Engineer: The target is a DUF4254 domain-containing protein from Mycobacteriales.

Target sequence: MSSELLWEAALSDHNQVLTEYLSYEMDPELVLLYPGVTDVTVPTAAAFHDAATRASALRTETGPADADHADSYHRAVTELTRRWRECEEYGRRLGHSHLPSEDAATLDKTVKLIRHARAAQTEFERASYLDRAQALISAFLTHSALRVSPAARRQLESLATVPALAGPPTRDRVP

Starting minibinder: FEELEKELKEYLKKQPHISASLAEAFLNMFRNYIEKRGGKISDEQAQLFVDAIISFVERLEEYAQ

The two are predicted to dock like this:
């Protein structure tokens, strides 16, 4: 029958959803822009995690046990894909609007500073923008850590320490 | 970063709940992250990226239980 085709299609879709979601926990810019995507107090994120749990419970790496298993998994992944689309769309529309206004303003300013740093013509100008962005990220983490997932928090912390302070050691080549 | 990628690959191979196709998807995420930054990622940031993948892999195992 087509159980193997259904299973393989569902695996591919499941992998795609997982990697798309993971970007919002791992890409520092997406973490800054769209913290509501991974915030489980947001209903669409909660619904996504519920669907992810159900799909994962049916997934095996050795293939389907039978045609009913393949069909159940395919349906669970179809639902997961729908919930992911809703979660991503809503989280992107939210931006920072689910945060207290002070925290939202802090992150809005941070995003602008990072964008200026990317467009900067000199390393001095770039570093200046990034230093300011790092200070704002640190302030945000002090006041609102609960509105980001633990993984997203770690990515923001890396941004607060990143460009000049944590960069590769080049001292061997310079002196 | 080649060492981190190699370590991530070995870690993923040991995970019975992670298929080869999903492992390759995570490795591609790591490579794309490094490439998008033009190699301007510190070793510490690259390690944090790897740690985030590992943490997510552990979460996937919890979903299956």
């Amino acid at each position: 029958m087509s159980s193997e085709l259904l299973w393989e299609a569902a695996l591919s879709d499941h992998n795609q959803v997982l990697t798309e979601y993971l970007s919002y926990e791992m890409d520092p810019e997406l973490v800054l822009l769209y913290p509501g995507v991974t915030d489980v107090t947001v209903p669409t994120a909660a619904a996504f995690h519920d669907a992810a749990t159900r799909a994962s419970a049916l997934r095996t790496e050795t293939g389907p046990a039978d045609a009913d298993h393949a069909d159940s998994y395919h349906r669970a992944v179809t639902e997961l894909t729908r919930r992911w689309r809703e979660c991503e769309e809503y989280g992107r529309r939210l931006g920072h609007s689910h945060l207290p206004s002070e925290d939202a303003a802090t992150l809005d300013k941070t995003v602008k500073l990072i964008r200026h740093a990317r467009a900067a013509q000199t390393e001095f100008e770039r570093a200046s923008y990034l230093d300011r962005a790092q200070a704002l990220i640190s302030a945000f983490l002090t006041h609102s850590a609960l509105r980001v997932s633990p993984a997203a928090r770690r990515q923001l912390e890396s941004l607060a320490t990143v460009p000049a302070l944590a960069g590769p050691p080049t001292r061997d080549r310079v002196p | 970063f080649e060492e981190l990628e190699k370590e991530l690959k070995e870690y993923l191979k040991k995970q019975p709940h992670i298929s080869a196709s999903l492992a390759e998807a995570f490795l591609n995420m790591f490579r794309n992250y490094i490439e998008k930054r033009g190699g301007k990622i510190s070793d510490e940031q690259a390690q944090l990226f790897v740690d985030a993948i590992i943490s997510f892999v552990e979460r996937l195992e919890e979903y299956a239980q």

All structures and outcomes here are computed predictions, with no experimental measurement behind them.

Round 1 makes H17R+S55D, in the binder's loop and third helix. What do the old residues touch, and what happens?

Analyst: The starting design has no reliable placement on the target, so neither has an assignable partner. The pair is predicted to be neutral. The variant cannot be placed either, and the start remains the working design.

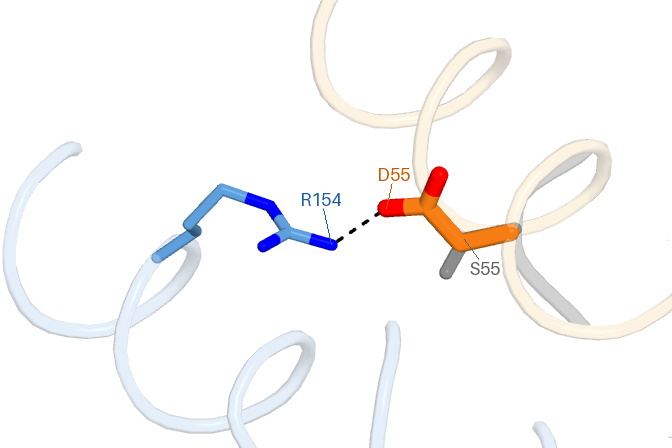
S55D near target Arg154, with the old side chain in gray, the new one in orange and target residues in blue. Dashes in these pictures mark polar contacts in a single prediction; the text goes by what most predictions agree on, which may be fewer bonds.

Engineer: Round 2 is F49S, in helix 3, where Phe49 likewise has no known partner. How does it fare?

Analyst: It is predicted to be strongly beneficial, and it enters the working design. The binder now has a defined pose, with Ser49 against target Met26. The bulky phenyl ring may have kept the helix from settling there.

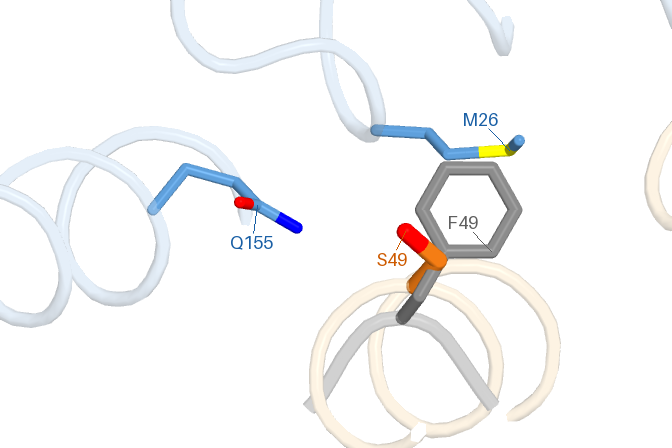
F49S with target Met26 and Gln155.

Engineer: Round 3 tries L60D. What does that helix 3 leucine touch?

Analyst: It rests on target Leu18. Replacing it is predicted to be deleterious, so Leu60 stays. Aspartate finds no lasting partner, and binder Tyr63 loses target Ala52 and Thr53. A carboxylate is probably a poor match for this nonpolar spot.

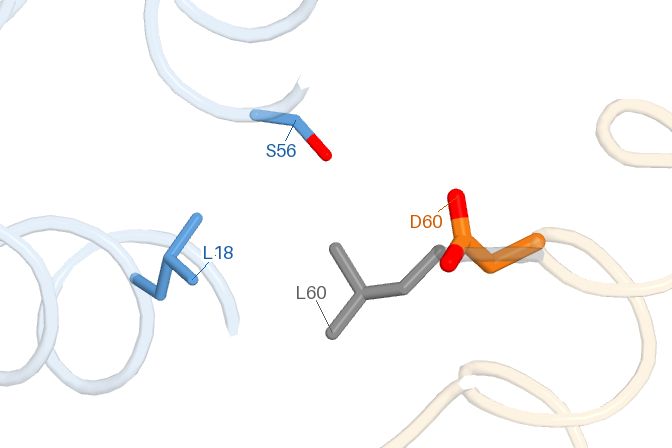
L60D with target Leu18 and Ser56.

Engineer: What about S19V+Q45L in round 4?

Analyst: Binder Ser19, in the loop, hydrogen-bonds to target Arg59 and touches Glu61, while binder Gln45, in helix 3, lies against target Val162 and Ala164. The pair is predicted to be strongly deleterious and is dropped. No reliable pose survives. Both mutations remove polar groups, but their effects cannot be separated.

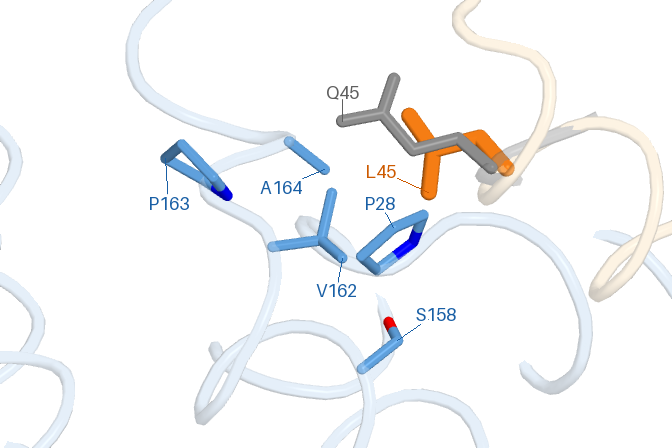
Q45L laid onto the earlier design's pose, with target Pro28, Ser158, Val162, Pro163 and Ala164.

Engineer: Round 5 combines E44K+A52S, both in helix 3. Where do they sit?

Analyst: Binder Glu44 leans on target Val162, and binder Ala52 on target Met26. Together the mutations are predicted to be deleterious, and neither is kept. Lys44 hydrogen-bonds to target Thr161, and Ser52 keeps Met26 while bonding to target Gln155. Extra hydrogen bonds need not help, since polar groups must shed water to form them.

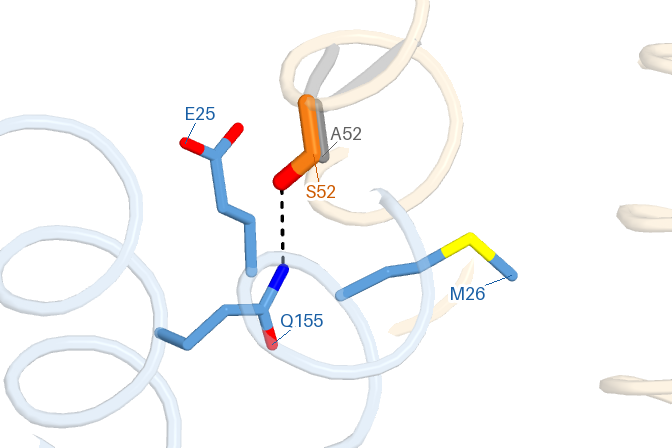
A52S with target Glu25, Met26 and Gln155.

Engineer: Round 6 takes E44K alone, again replacing the glutamate beside target Val162. And the result?

Analyst: This one is predicted to be neutral, so Glu44 stays. Lysine only grazes Val162, and binder Gln45 loses its contact there. With the charge reversal tolerated, A52S is the likelier cause of the previous setback.

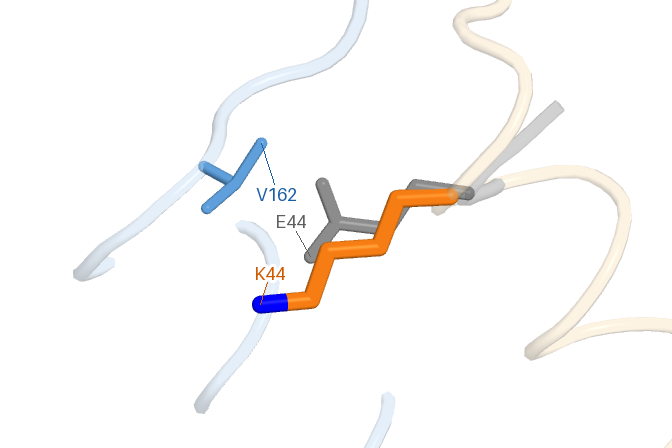
E44K with target Val162.

Engineer: Round 7 is M29W+Y63T. What is being replaced?

Analyst: Binder Met29, in helix 2, nestles among target Thr19, Leu22, Ser23 and Met26. Binder Tyr63, late in helix 3, hydrogen-bonds to target His49 and lies against it, Ala52 and Thr53. The combination is predicted to be severely deleterious and is discarded. The pose becomes uncertain. A rigid indole may not fit where flexible methionine does, though losing the tyrosine could also contribute.

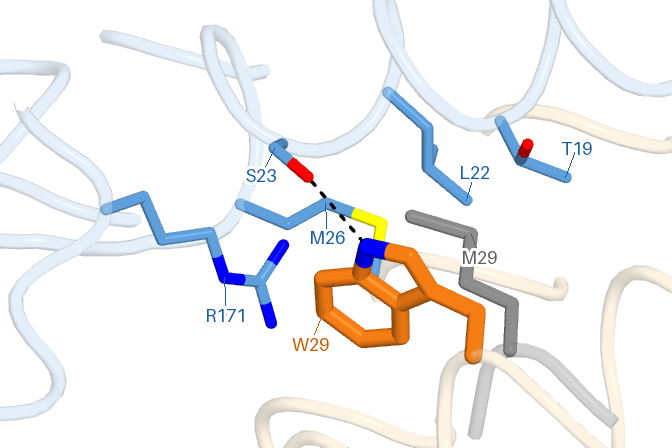
M29W with target Thr19, Leu22, Ser23, Met26 and Arg171.

Engineer: In round 8, A52S+Y63R replaces the alanine on target Met26 and that same tyrosine. How does it compare?

Analyst: The pair is predicted to be deleterious, leaving the working design unchanged. The pose shifts. Ser52 still meets Met26, while Arg63 touches target His49 and Thr53 and forms a salt bridge with Asp50. Serine is again a suspect, though this round does not isolate it.

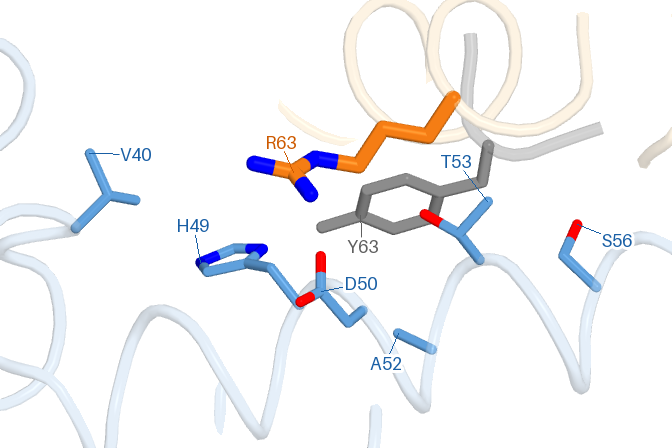
Y63R with target Val40, His49, Asp50, Ala52, Thr53 and Ser56.

Engineer: Round 9 makes R37F in helix 2. Does the arginine have a partner?

Analyst: Not a consistent one. The mutation is predicted to be deleterious and is set aside. Phenylalanine reaches target Arg118, but binder Ser19 loses its bond to target Arg59, Gln45 leaves target Val162, and Ser49 leaves target Met26. The local gain seems to disturb the wider fit.

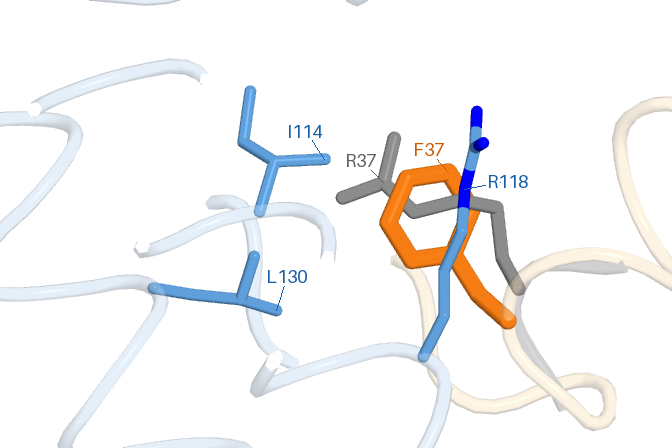
R37F, with the old binder laid onto the new pose, beside target Ile114, Arg118 and Leu130.

Engineer: Round 10 puts two acids into helix 3 with Q45E+S55D. What do they displace?

Analyst: Binder Gln45 rests on target Val162 and Ala164, and binder Ser55 hydrogen-bonds to target Arg154. This pair is predicted to be beneficial, and both join the working design. In a shifted pose, Glu45 forms a salt bridge with target Arg126, and Asp55 forms one with Arg154. Binder Glu44 also gains target Pro163, and Leu48 gains target Val162. Charge complementarity is the likely reason, with the credit undivided. S55D brought no gain in round 1, but Phe49 was then present and the binder had no settled pose.

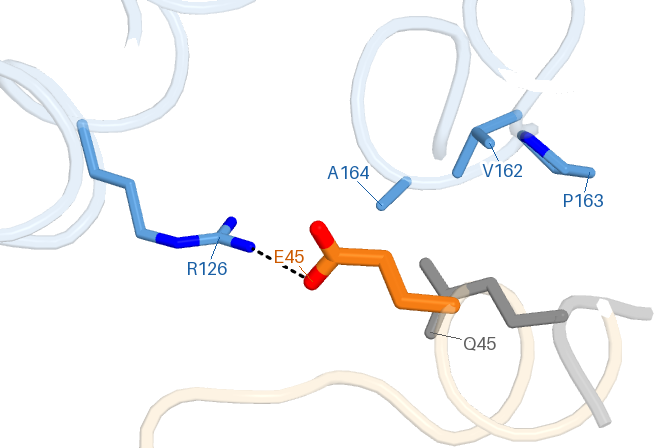
Q45E with target Arg126, Val162, Pro163 and Ala164.

Engineer: What does S42W do in round 11?

Analyst: Ser42, in the loop before helix 3, just brushes target Ala164. Tryptophan there is predicted to be neutral and is not adopted. It spreads over target Arg126, Leu130, Val162 and Ala164, and binder Arg37 pairs with target Asp27. However, Glu45 loses its salt bridge and binder Ile53 leaves target Leu22, so gains and losses may cancel.

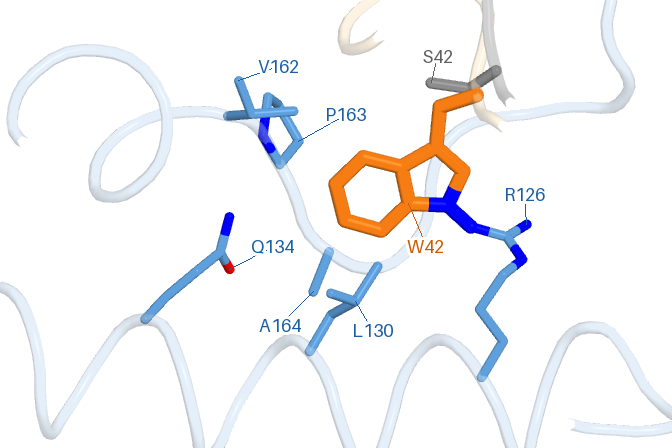
S42W with target Arg126, Leu130, Gln134, Val162, Pro163 and Ala164.

Engineer: Round 12 is E45A, replacing the partner of target Arg126. What follows?

Analyst: The change is predicted to be strongly deleterious, so Glu45 remains. Alanine holds no stable contact. New interactions elsewhere, including binder Arg37 with target Asp27, apparently cannot make up for the salt bridge.

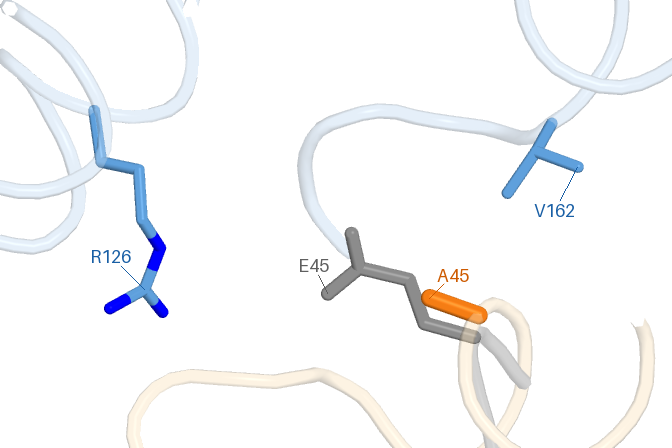
E45A with target Arg126 and Val162.

Engineer: Round 13 tries Y63R alone. What is the tyrosine doing now?

Analyst: In the current pose it only skims target His49, Thr53 and Ser56. Arginine is predicted to be beneficial and is carried forward. It makes just a glancing contact with Thr53, so the contacts do not explain the gain. Unlike in round 8, it comes with Ala52 intact and both new acids in place.

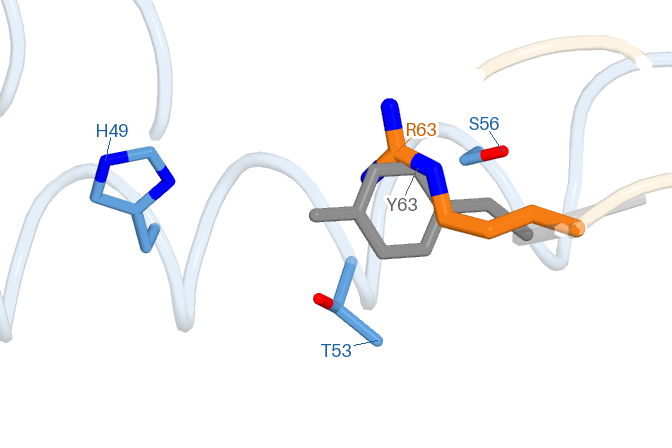
Y63R with target His49, Thr53 and Ser56.

Engineer: Round 14 pairs S21K+S49P. What do these serines contribute?

Analyst: Ser21, in helix 2, hydrogen-bonds to target Asn15, and Ser49 sits on target Met26. Overall the pair is predicted to be neutral, and both serines stay. The pose moves, with Lys21 only grazing target Glu8 and Asn15, while Pro49 keeps Met26. Binder Leu60 gains target Leu18 as Ile53 loses target Leu22. This suggests that compactness matters more at position 49 than a hydroxyl does.

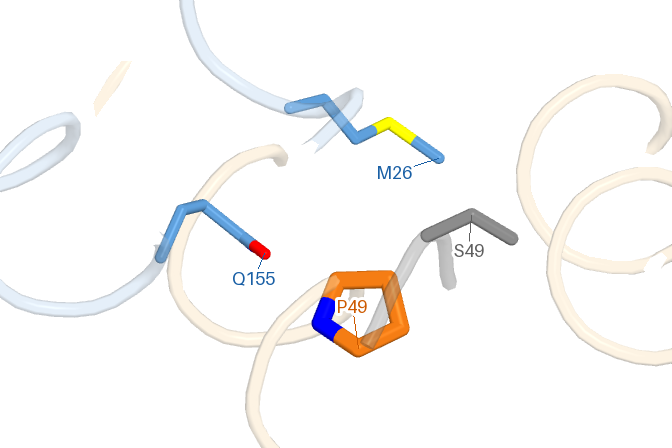
S49P with target Met26 and Gln155.

Engineer: Round 15 is E45Q, turning the acid that pairs with target Arg126 back into an amide. How does that go?

Analyst: It is predicted to be strongly deleterious and is not kept. Glutamine has only a faint contact with target Ala164. Since it is nearly the size of glutamate, the missing charge is the likely cause.

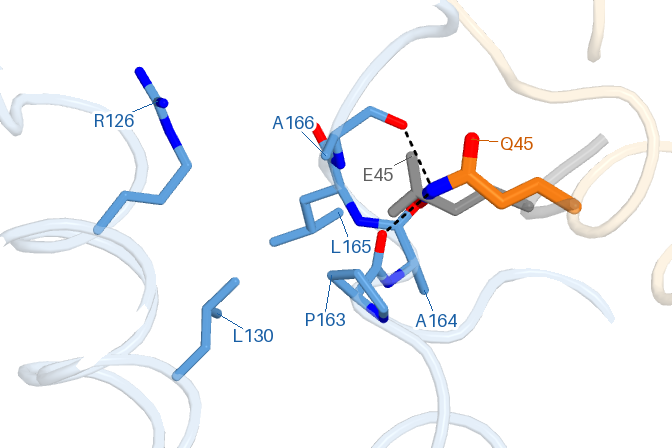
E45Q with target Arg126, Leu130, Pro163, Ala164, Leu165 and Ala166.

Engineer: And round 16, where E45G removes that salt-bridging side chain entirely?

Analyst: Glycine is predicted to be deleterious, though less so than alanine or glutamine, and the working design stands. It lies loosely by target Val162 and Ala164, and binder Leu48 loses target Leu159. All three replacements give up the bridge to Arg126, but why glycine costs less is unclear.

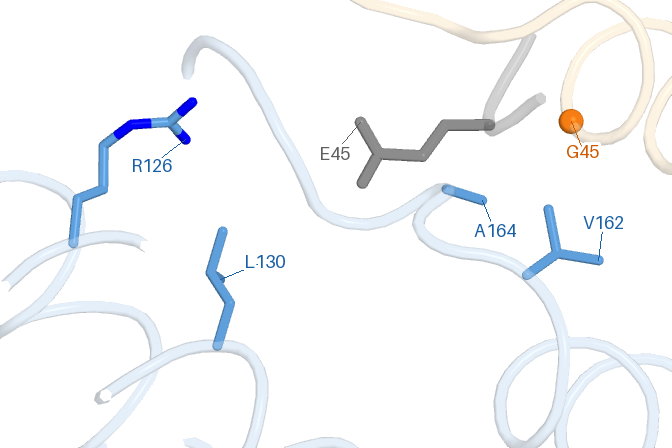
E45G with target Arg126, Leu130, Val162 and Ala164.

Engineer: Round 17 makes S19R+E44Y. What are the old contacts?

Analyst: Binder Ser19 now lightly touches target Arg59 and Glu61, and Glu44 rests on target Val162. The two mutations are predicted to be deleterious and are left out. Arg19 meets target Thr60 and Tyr44 meets target Ser158 in a shifted pose. Binder Ser21 and Leu22 lose target Asn15, and Phe26 loses target Thr19. The larger side chains may pull helix 2 out of position, though neither is isolated.

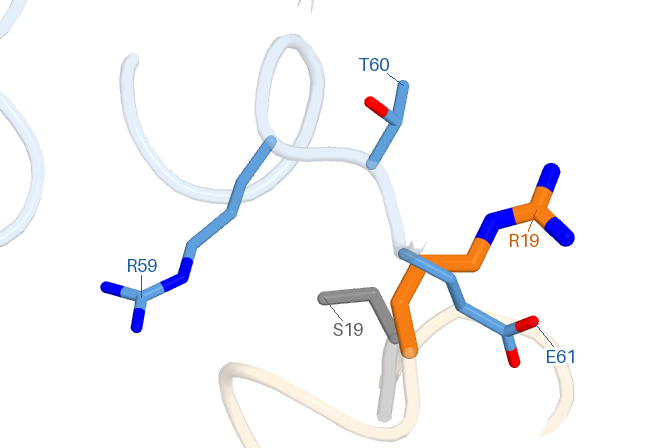
S19R, with the old binder laid onto the new pose, beside target Arg59, Thr60 and Glu61.

Engineer: Round 18 is A52T, at the alanine facing target Met26. What is the outcome?

Analyst: Threonine is predicted to be strongly deleterious, so alanine stays. It touches target Glu25 and Met26 and hydrogen-bonds to Gln155, but the pose shifts. Binder Tyr33, Leu48 and Ile53 lose target Asp27, Val162 and Leu22, respectively. As with serine, the site seems to resist a larger, polar side chain, and threonine's branching also suits a helix poorly.

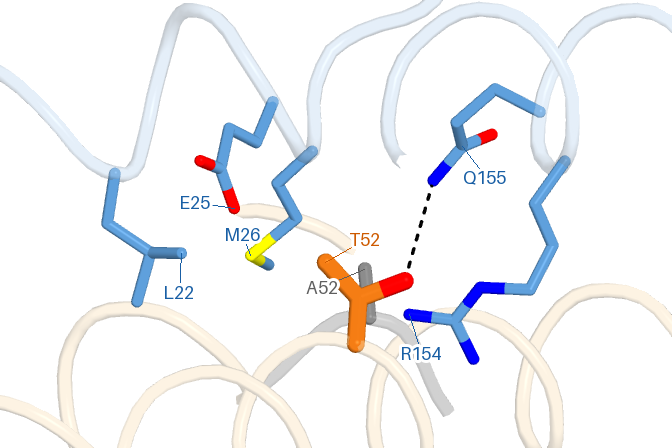
A52T with target Leu22, Glu25, Met26, Arg154 and Gln155.

Engineer: Which design comes out best?

Analyst: The working design from round 13, carrying Q45E+F49S+S55D+Y63R. It is predicted to be far better than the start, with a confidently modelled interface.

Final sequence: FEELEKELKEYLKKQPHISASLAEAFLNMFRNYIEKRGGKISDEEAQLSVDAIIDFVERLEERAQ

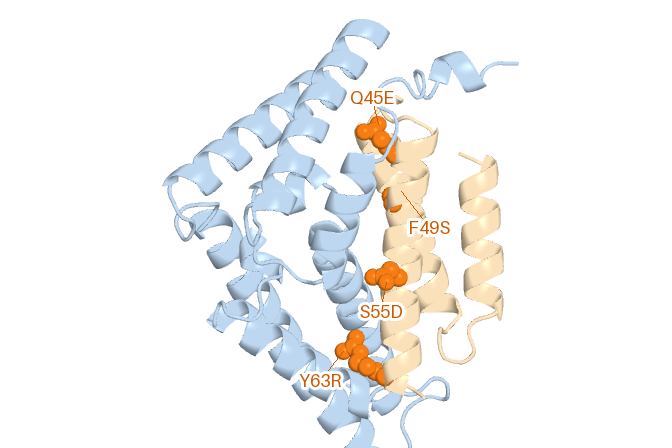
The whole final complex, with the target in pale blue, the binder in pale orange and side chains that differ from the start as orange spheres.

Engineer: So what does this target want from a binder?

Analyst: The predictions favor a largely nonpolar center flanked by charge pairs. Binder Phe26, Met29, Tyr33, Ile53 and Phe56 cover the target helix from Leu18 to Met26, while Leu48 lies against target Ser158, Leu159 and Val162. Most of these were never varied, so their roles are inferred from contacts. Facing target Met26, small residues are favored: serine or possibly proline at binder position 49, and alanine at 52.

Among the charges, the best supported is binder Glu45 opposite target Arg126. Binder Asp55 pairs with target Arg154, though its benefit is not isolated, and binder Arg59 pairs with target Glu25. Arginine is also favored at binder position 63, for no evident interface reason.

The predictions argue against bulk at binder position 49, a hydroxyl-bearing side chain at 52, an uncharged residue at 45, aspartate at 60 and phenylalanine at 37. They also give little reward for a new contact that comes at the cost of existing ones.